An antibody Fv against a KaiB family protein

The surface this antibody covers is mostly helical, with a loop at one end and a stretch of strand alongside, and it offers exposed leucines and valines next to charged arginines. It belongs to a circadian clock KaiB family protein from Longimicrobium sp. All structures and binding effects described here come from computation, with no experiment behind them.

Target: MHPHAPASPPDARPEVHLRLFVAGNAPNSLAALRSLRTLQEELEAGPVRVCVEVVDVAVDPAPALRDGVVVTPTLLRAEAPGVRVLGNLSDAAAVRNALKL

Starting Fv: VH: DVQLQESGPSLVKPSQTLSLTCSVTGDSVSRNDWSWIRKFPGNRLEYMGYVRDDGSAEYNPSLKSRISITRDTSKNQYYLDLNSVTTEDTATYYCANYLFGYWGQGTLVTVSA VL: DIVLTQSPATLSVTPGNSVSLSCRASQSISFLLHWYQQKSHESPRLLIKFAKLRASGIPSRFSGSGSGTDFTLSINSVETEDFGMYFCQQLDTDPTTFGGGTKLEIK

Backbone model:
Amino acid sequence: MHPHAPASPPDARPEVHLRLFVAGNAPNSLAALRSLRTLQEELEAGPVRVCVEVVDVAVDPAPALRDGVVVTPTLLRAEAPGVRVLGNLSDAAAVRNALKL
Amino acid sequence: DVQLQESGPSLVKPSQTLSLTCSVTGDSVSRNDWSWIRKFPGNRLEYMGYVRDDGSAEYNPSLKSRISITRDTSKNQYYLDLNSVTTEDTATYYCANYLFGYWGQGTLVTVSA
Amino acid sequence: DIVLTQSPATLSVTPGNSVSLSCRASQSISFLLHWYQQKSHESPRLLIKFAKLRASGIPSRFSGSGSGTDFTLSINSVETEDFGMYFCQQLDTDPTTFGGGTKLEIK
Repeated sequence: MHPHAPASPPDARPEVHLRLFVAGNAPNSLAALRSLRTLQEELEAGPVRVCVEVVDVAVDPAPALRDGVVVTPTLLRAEAPGVRVLGNLSDAAAVRNALKL
Repeated sequence: DVQLQESGPSLVKPSQTLSLTCSVTGDSVSRNDWSWIRKFPGNRLEYMGYVRDDGSAEYNPSLKSRISITRDTSKNQYYLDLNSVTTEDTATYYCANYLFGYWGQGTLVTVSA
Repeated sequence: DIVLTQSPATLSVTPGNSVSLSCRASQSISFLLHWYQQKSHESPRLLIKFAKLRASGIPSRFSGSGSGTDFTLSINSVETEDFGMYFCQQLDTDPTTFGGGTKLEIK
């Protein structure tokens, strides 16, 4: 008898695309990155998949110019960049509310 | 352009305190977080701890009973003190900024009777 | 503490060929991983930030990929100055930890 290993279902959940803009080695950058990691994990326990992109404006400023990002850190929804939040992102409930998540 | 440079003794006897200085140029010690890392023989890297921009410090729990990291903003320097050293503390010691984009050249410290 | 396992321990390559170096984390660290190069008698040099972002001044032949627990550093067309040690580091959970390294050497 062969043990039947169940196939993993495809993850069909809707995707949320988040983009975090940081500036080099600024002190608030790691705090923002860890907050984003925590948010991603919390959201992925629910009904969405979360795709994260990090942009360092000191290395590549073009995406910040395109999205009108003038302060860092800034976290935004990539598909709707006007939906954004500024700061170190430590209040997860406020961040979810501002991002309509 | 940020540069970090370690200085201090190359030889320390067991049970003594290892004391190192990191001199920082191109940035202010008071504006960033600054760390110490060491590399043992055999290429194992160990993060030791850091001092924050407000002067408080955080340490690797493996070292917290023996380690102190402090700073002097007027000299733009920060310091490592590691108490009660043994031969197992023989390593190359590096200073670096907290996110590890800038490293000093490293200084070999041998702990030997 | 989060353990980072790097493989292979040693990788021999002829200059001009491409290589991939692996770093595996003992638990998810999302994208919070750095890659370093360290040549003999030099300090570590930051290559890749946050899994995928080249640090300032790093040639485009270096690239990073991966997320979660499995990460890869790729070097296209290895040059003679690329030989040395490569380390990964996780920044997700204190204390930050490093992998054991991969030695890249000439074949």

Numbering runs sequentially along each chain. At the start, heavy-chain Tyr98 and Leu99 rest on the target's Leu30, while light-chain Phe31 and Phe50 cover its Leu33 and Val54. Light-chain Asp92 and Asp94 pair with target Arg37 and Arg34, respectively. Each mutant is built on, and compared with, the best design so far, called the template.

With heavy-chain Asn32Phe and light-chain Phe31Leu and Phe50Val, predicted binding gets far worse. No reliable complex emerges. Asn32, in CDR-H1, only brushes the target, but both phenylalanines cover its Leu33 and Val54, and smaller side chains probably leave that hydrophobic patch underfilled.

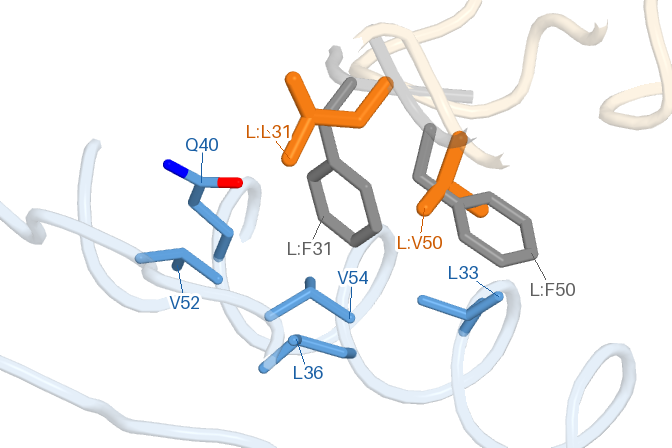
Light-chain Phe31Leu and Phe50Val near target Leu33 and Val54, with old side chains gray, new ones orange and target residues blue. Throughout, dashed lines are the polar contacts of just the one model drawn; the text counts only contacts that most of the models share.

Once light-chain Leu32Val and Leu53Glu are made, binding is expected to fall sharply. The Fv cannot be placed with confidence. Leu32, in CDR-L1, lies against target Leu33, Arg34 and Arg37, which valine may be too short to reach. Glutamate in CDR-L2 would also bring negative charge near target Asp56.

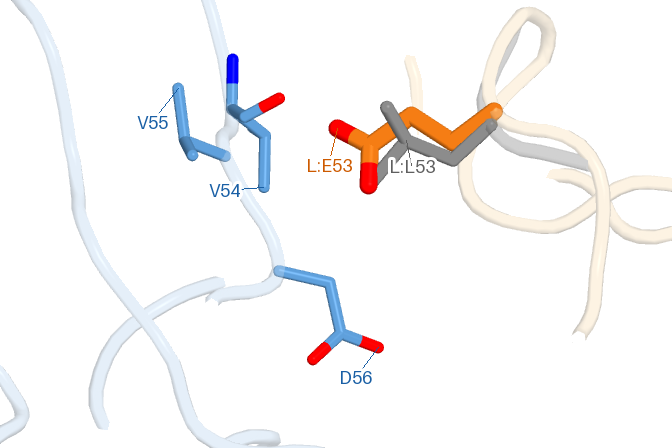
Light-chain Leu53Glu, overlaid on the earlier pose, near target Val54 and Asp56.

Heavy-chain Leu99Asn with light-chain Ser30Glu seems highly unfavorable to predicted binding. The docking becomes uncertain. Leu99, in CDR-H3, gives target Leu30 a nonpolar partner, a role asparagine fills poorly. Glutamate might complement target Arg37, but could be too large for the place Ser30 occupies against it.

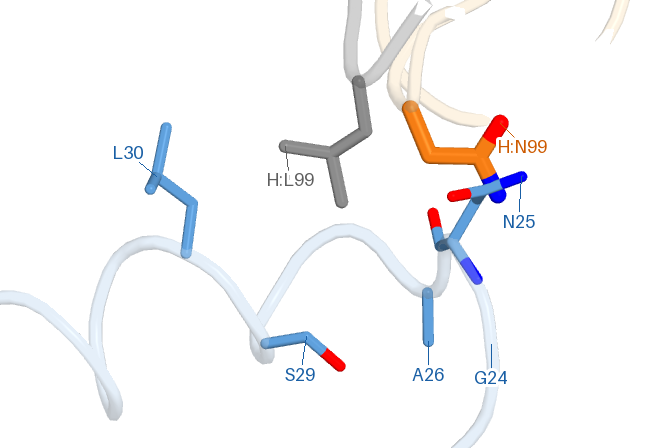
Heavy-chain Leu99Asn, overlaid on the earlier pose, near target Asn25 and Leu30.

When it comes to heavy-chain Asn32Gly, Asp53Asn and Tyr98Gly, modelled binding gets better. The contacts hardly explain it: Gly32 and Asn53, the latter in CDR-H2, only graze target Pro27, and Gly98 gives up the tyrosine's contact with target Leu30. Less bulk may let the loops settle more comfortably. This mutant becomes the template.

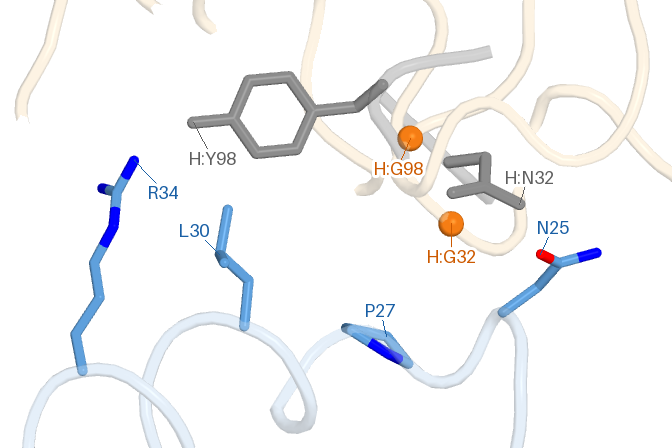
Heavy-chain Asn32Gly and Tyr98Gly near target Asn25, Pro27 and Leu30.

With heavy-chain Tyr102Phe and light-chain Asp92Leu in place, binding is expected to drop steeply. No dependable binding mode remains. Tyr102 has no lasting target contact, so suspicion falls on Asp92 in CDR-L3, whose salt bridge to target Arg37 leucine cannot make.

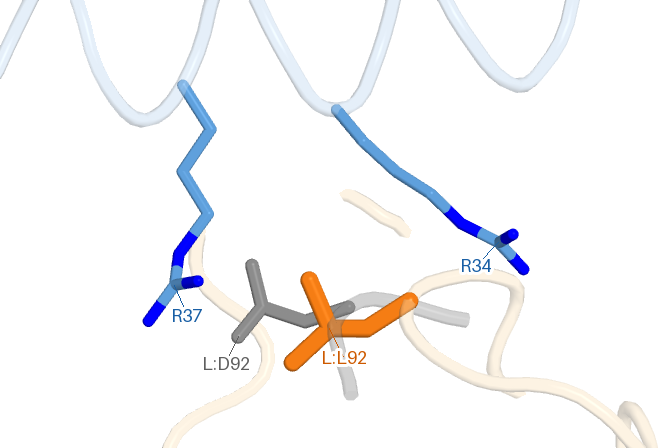
Light-chain Asp92Leu near target Arg34 and Arg37.

Light-chain Ser28Tyr with Ser30Gly appears favorable to binding in the prediction. In CDR-L1, Tyr28 trades a backbone hydrogen bond for a broad contact with target Arg37 and Glu41, plausibly because a ring lies well along such long side chains. Gly30 loses the serine's hydrogen bond to target Gln40 and most of its contact with Arg37. Across the interface, heavy-chain Asp33 and Gly98 gain backbone hydrogen bonds to target Asn25, suggesting that the Fv shifts a little. Both mutations are kept.

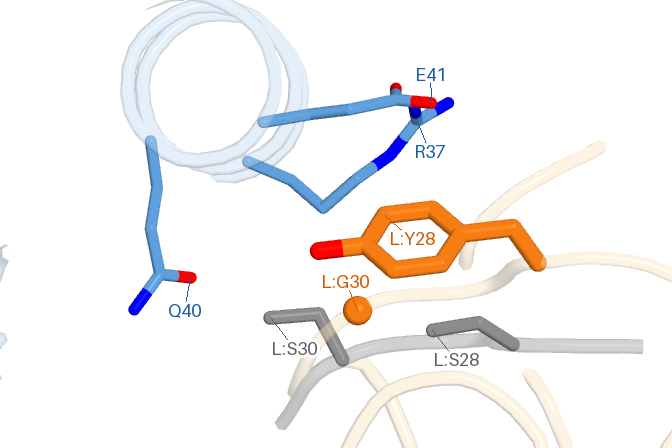
Light-chain Ser28Tyr and Ser30Gly near target Arg37, Gln40 and Glu41.

As for heavy-chain Arg31Ser and Asp33Phe, computed binding improves. In CDR-H1, position 31 only skims target Asn25 with either residue. Phe33 keeps the backbone hydrogen bond to Asn25 and adds contact with target Leu30, although heavy-chain Asn53 eases off target Pro27. Covering that leucine with a ring is the likelier source of the gain. The pair joins the template.

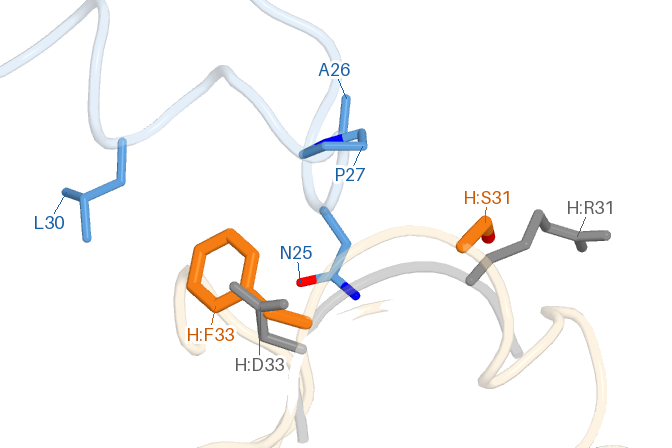
Heavy-chain Asp33Phe and Arg31Ser near target Asn25, Pro27 and Leu30.

Once heavy-chain Phe33Tyr and Gly98Tyr are combined with light-chain Tyr28Ser, binding is expected to decrease. Tyr98 takes over target Leu30, Tyr33 sits on target Pro27 instead, and both positions lose their backbone hydrogen bonds to target Asn25. The two rings may be competing for space. Ser28 hydrogen-bonds to target Arg37 and Glu41 but no longer covers them.

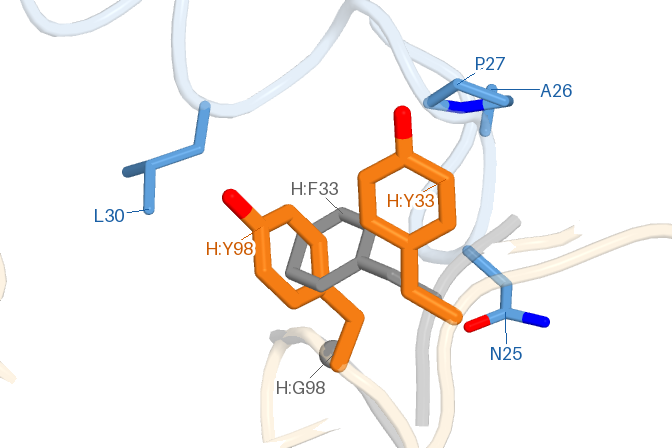
Heavy-chain Phe33Tyr and Gly98Tyr near target Asn25, Pro27 and Leu30.

Heavy-chain Gly32Arg and Asn97Leu with light-chain Phe31Asn look very damaging to predicted binding. The model finds no convincing arrangement. Phe31 now lies among target Leu33, Leu36, Arg37 and Val52, a largely hydrophobic site ill suited to asparagine. The heavy-chain mutations could also disturb the fit around target Asn25, which Asn97 contacts and Gly32 borders.

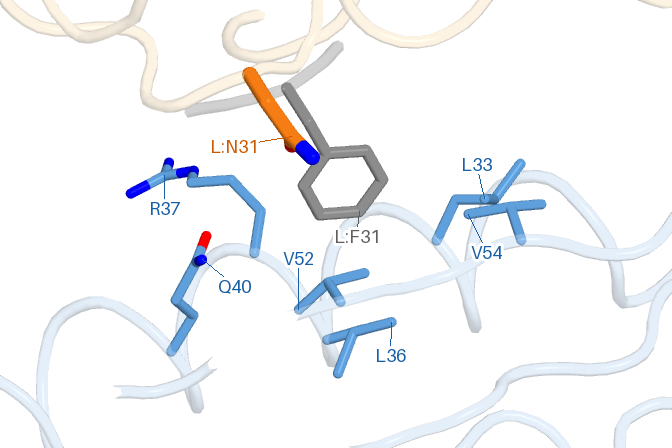
Light-chain Phe31Asn, overlaid on the earlier pose, near target Leu33, Leu36, Arg37 and Val52.

In the case of heavy-chain Phe33Leu and light-chain Gly30Ser, modelled binding gets much worse. Leu33 of the heavy chain still hydrogen-bonds to target Asn25, but touches Pro27 in place of Leu30. Ser30 regains its contacts with target Arg37 and Gln40. With so much retained or added, the contacts explain the size of the drop poorly, though losing cover on Leu30 may contribute.

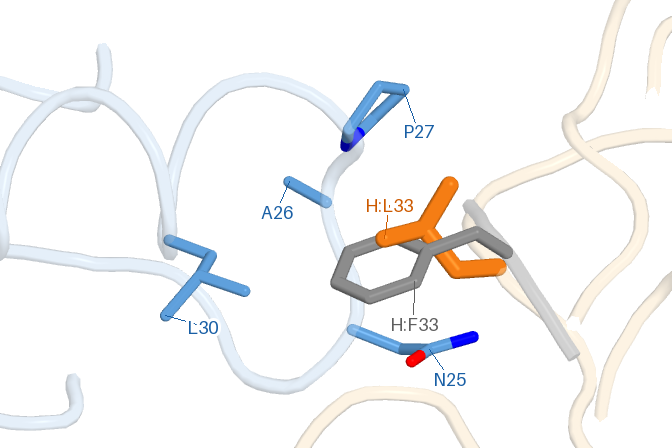
Heavy-chain Phe33Leu near target Asn25, Pro27 and Leu30.

For the mutant carrying heavy-chain Phe33His and light-chain Phe31Gly, binding is expected to decline greatly. Its placement is unreliable. Histidine offers target Leu30 a smaller, more polar ring, and glycine leaves nothing to fill the site around target Leu33. Either could be enough.

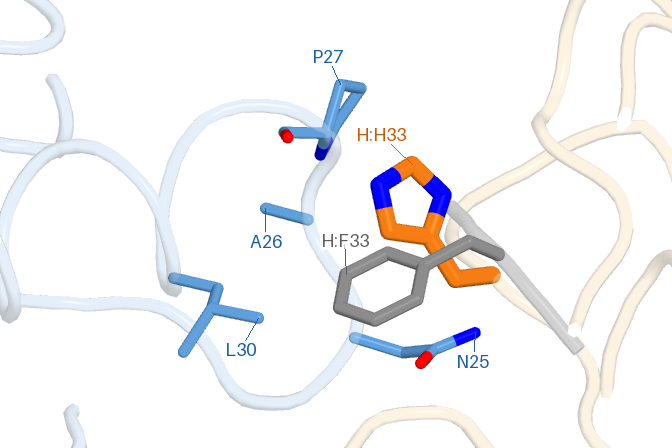
Heavy-chain Phe33His, overlaid on the earlier pose, near target Asn25, Pro27 and Leu30.

It seems that light-chain Leu53Asp with Asp92Thr is strongly unfavorable to predicted binding. No trustworthy complex forms. Leu53 makes only glancing contact with target Val54, whereas Asp92 holds Arg37 by charge. Threonine is polar but neutral, so this result, like the one with leucine there, suggests that the charge matters.

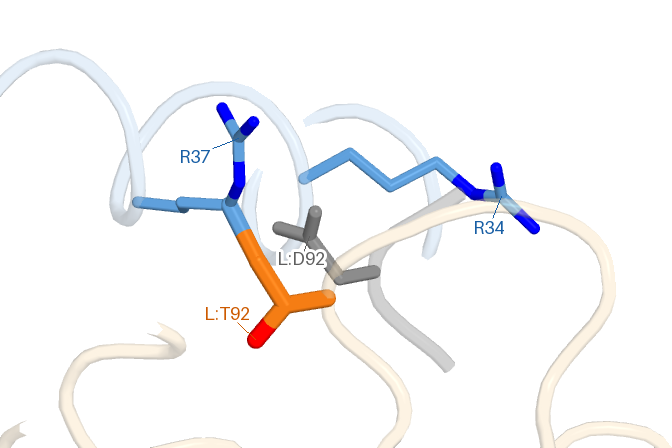
Light-chain Asp92Thr near target Arg34 and Arg37.

Turning to heavy-chain Gly101Asp and light-chain Leu53Gly and Arg54Phe, computed binding gets better. The contacts give no reason for this. Neither CDR-L2 residue now touches the target steadily, and Asp101, in CDR-H3, comes near target Asp56, which should be repulsive. An indirect effect on loop shape is possible. All three are carried forward.

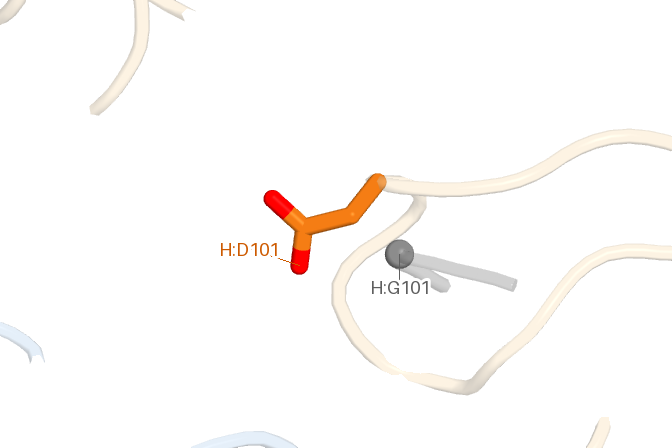
Heavy-chain Gly101Asp, with no target residue close enough to be drawn.

Once heavy-chain Gly32Arg, Asn53Lys and Leu99Pro are introduced, binding is expected to weaken considerably. Neither basic side chain engages the target. Pro99 touches target Asn25 but loses the leucine's backbone hydrogen bond to it and its contact with target Leu30. Proline lacks an amide hydrogen and may reshape the loop. Heavy-chain Phe33 and Asn97 also lose contacts, so this whole side appears to loosen.

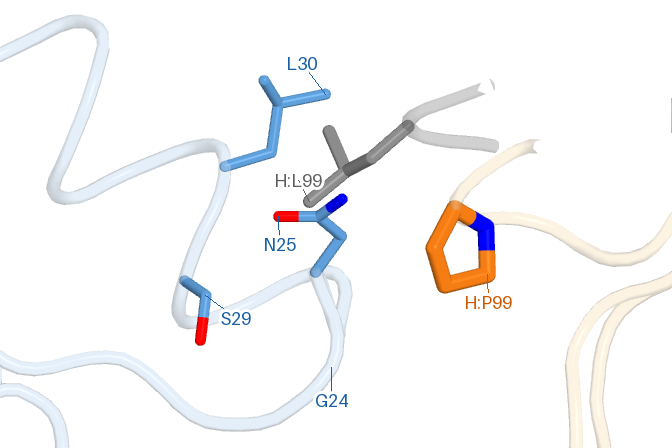
Heavy-chain Leu99Pro near target Asn25 and Leu30.

Heavy-chain Leu99Val with light-chain Tyr28Phe and Asp92Trp appears highly detrimental to modelled binding. The Fv's position is left in doubt. Valine has less reach toward target Leu30, phenylalanine lacks the hydroxyl that probably makes Tyr28's hydrogen bond to target Gln40, and tryptophan removes the salt bridge to target Arg37. Their shares cannot be separated.

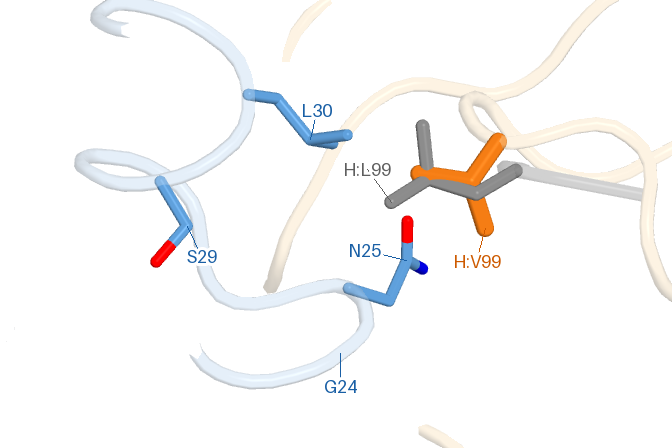
Heavy-chain Leu99Val near target Asn25 and Leu30.

With heavy-chain Gly32Ser and light-chain Leu91Glu, predicted binding gets far worse. No well-defined complex is obtained. Leu91, in CDR-L3, makes a backbone hydrogen bond to target Arg34. Glutamate might seem a good match for arginine, but may instead bury a charge near target Leu30. Serine could also constrain the CDR-H1 turn beside target Asn25 and Pro27.

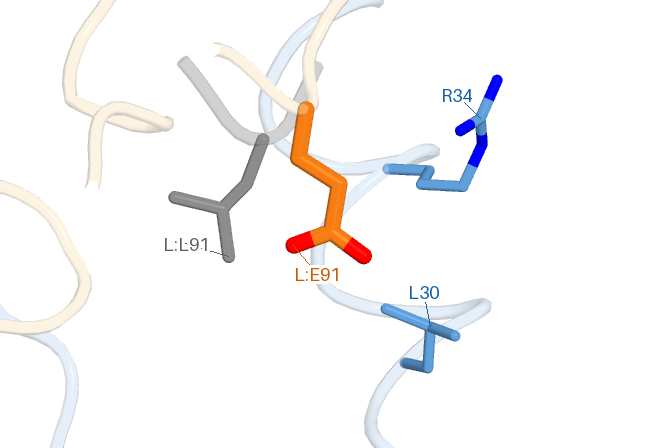
Light-chain Leu91Glu near target Leu30 and Arg34.

The best design overall carries heavy-chain Arg31Ser, Asn32Gly, Asp33Phe, Asp53Asn, Tyr98Gly and Gly101Asp, with light-chain Ser28Tyr, Ser30Gly, Leu53Gly and Arg54Phe. It is predicted to bind far better than the starting Fv, through a confidently modelled interface.

Final Fv: VH: DVQLQESGPSLVKPSQTLSLTCSVTGDSVSSGFWSWIRKFPGNRLEYMGYVRNDGSAEYNPSLKSRISITRDTSKNQYYLDLNSVTTEDTATYYCANGLFDYWGQGTLVTVSA VL: DIVLTQSPATLSVTPGNSVSLSCRASQYIGFLLHWYQQKSHESPRLLIKFAKGFASGIPSRFSGSGSGTDFTLSINSVETEDFGMYFCQQLDTDPTTFGGGTKLEIK

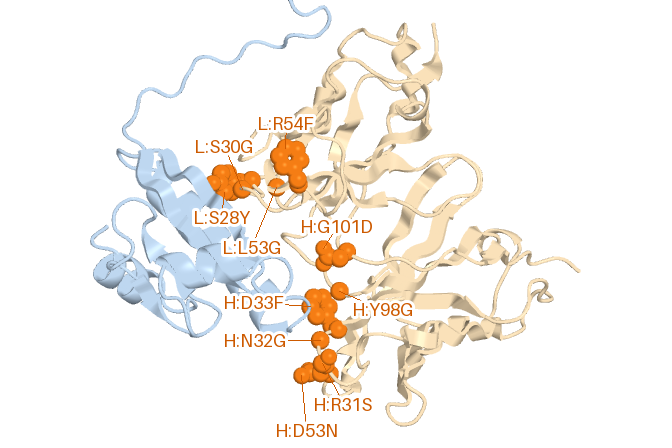
The whole final complex, with the target pale blue, the binder pale orange and side chains that differ from the start as orange spheres.

Since every mutant combines mutations, the preferences at single positions are inferences. The predictions favor full hydrophobic cover of the target's Leu33 and its strand valines, supplied by light-chain Phe31, Leu32 and Phe50, and of its Leu30, supplied by heavy-chain Phe33 and Leu99. They favor glycine at heavy-chain 32 and 98, with backbone hydrogen bonds from heavy-chain 33, 98 and 99 anchoring target Asn25. The target's Arg37 and Arg34 are served by acids at light-chain 92 and 94, with Leu91 alongside, while light-chain Tyr28, accompanied by Gly30, spans target Arg37, Gln40 and Glu41. The changes to avoid, by these predictions, are shrinking the hydrophobic residues or making them polar, removing the charge at light-chain 92, and crowding the heavy-chain loops around target Asn25.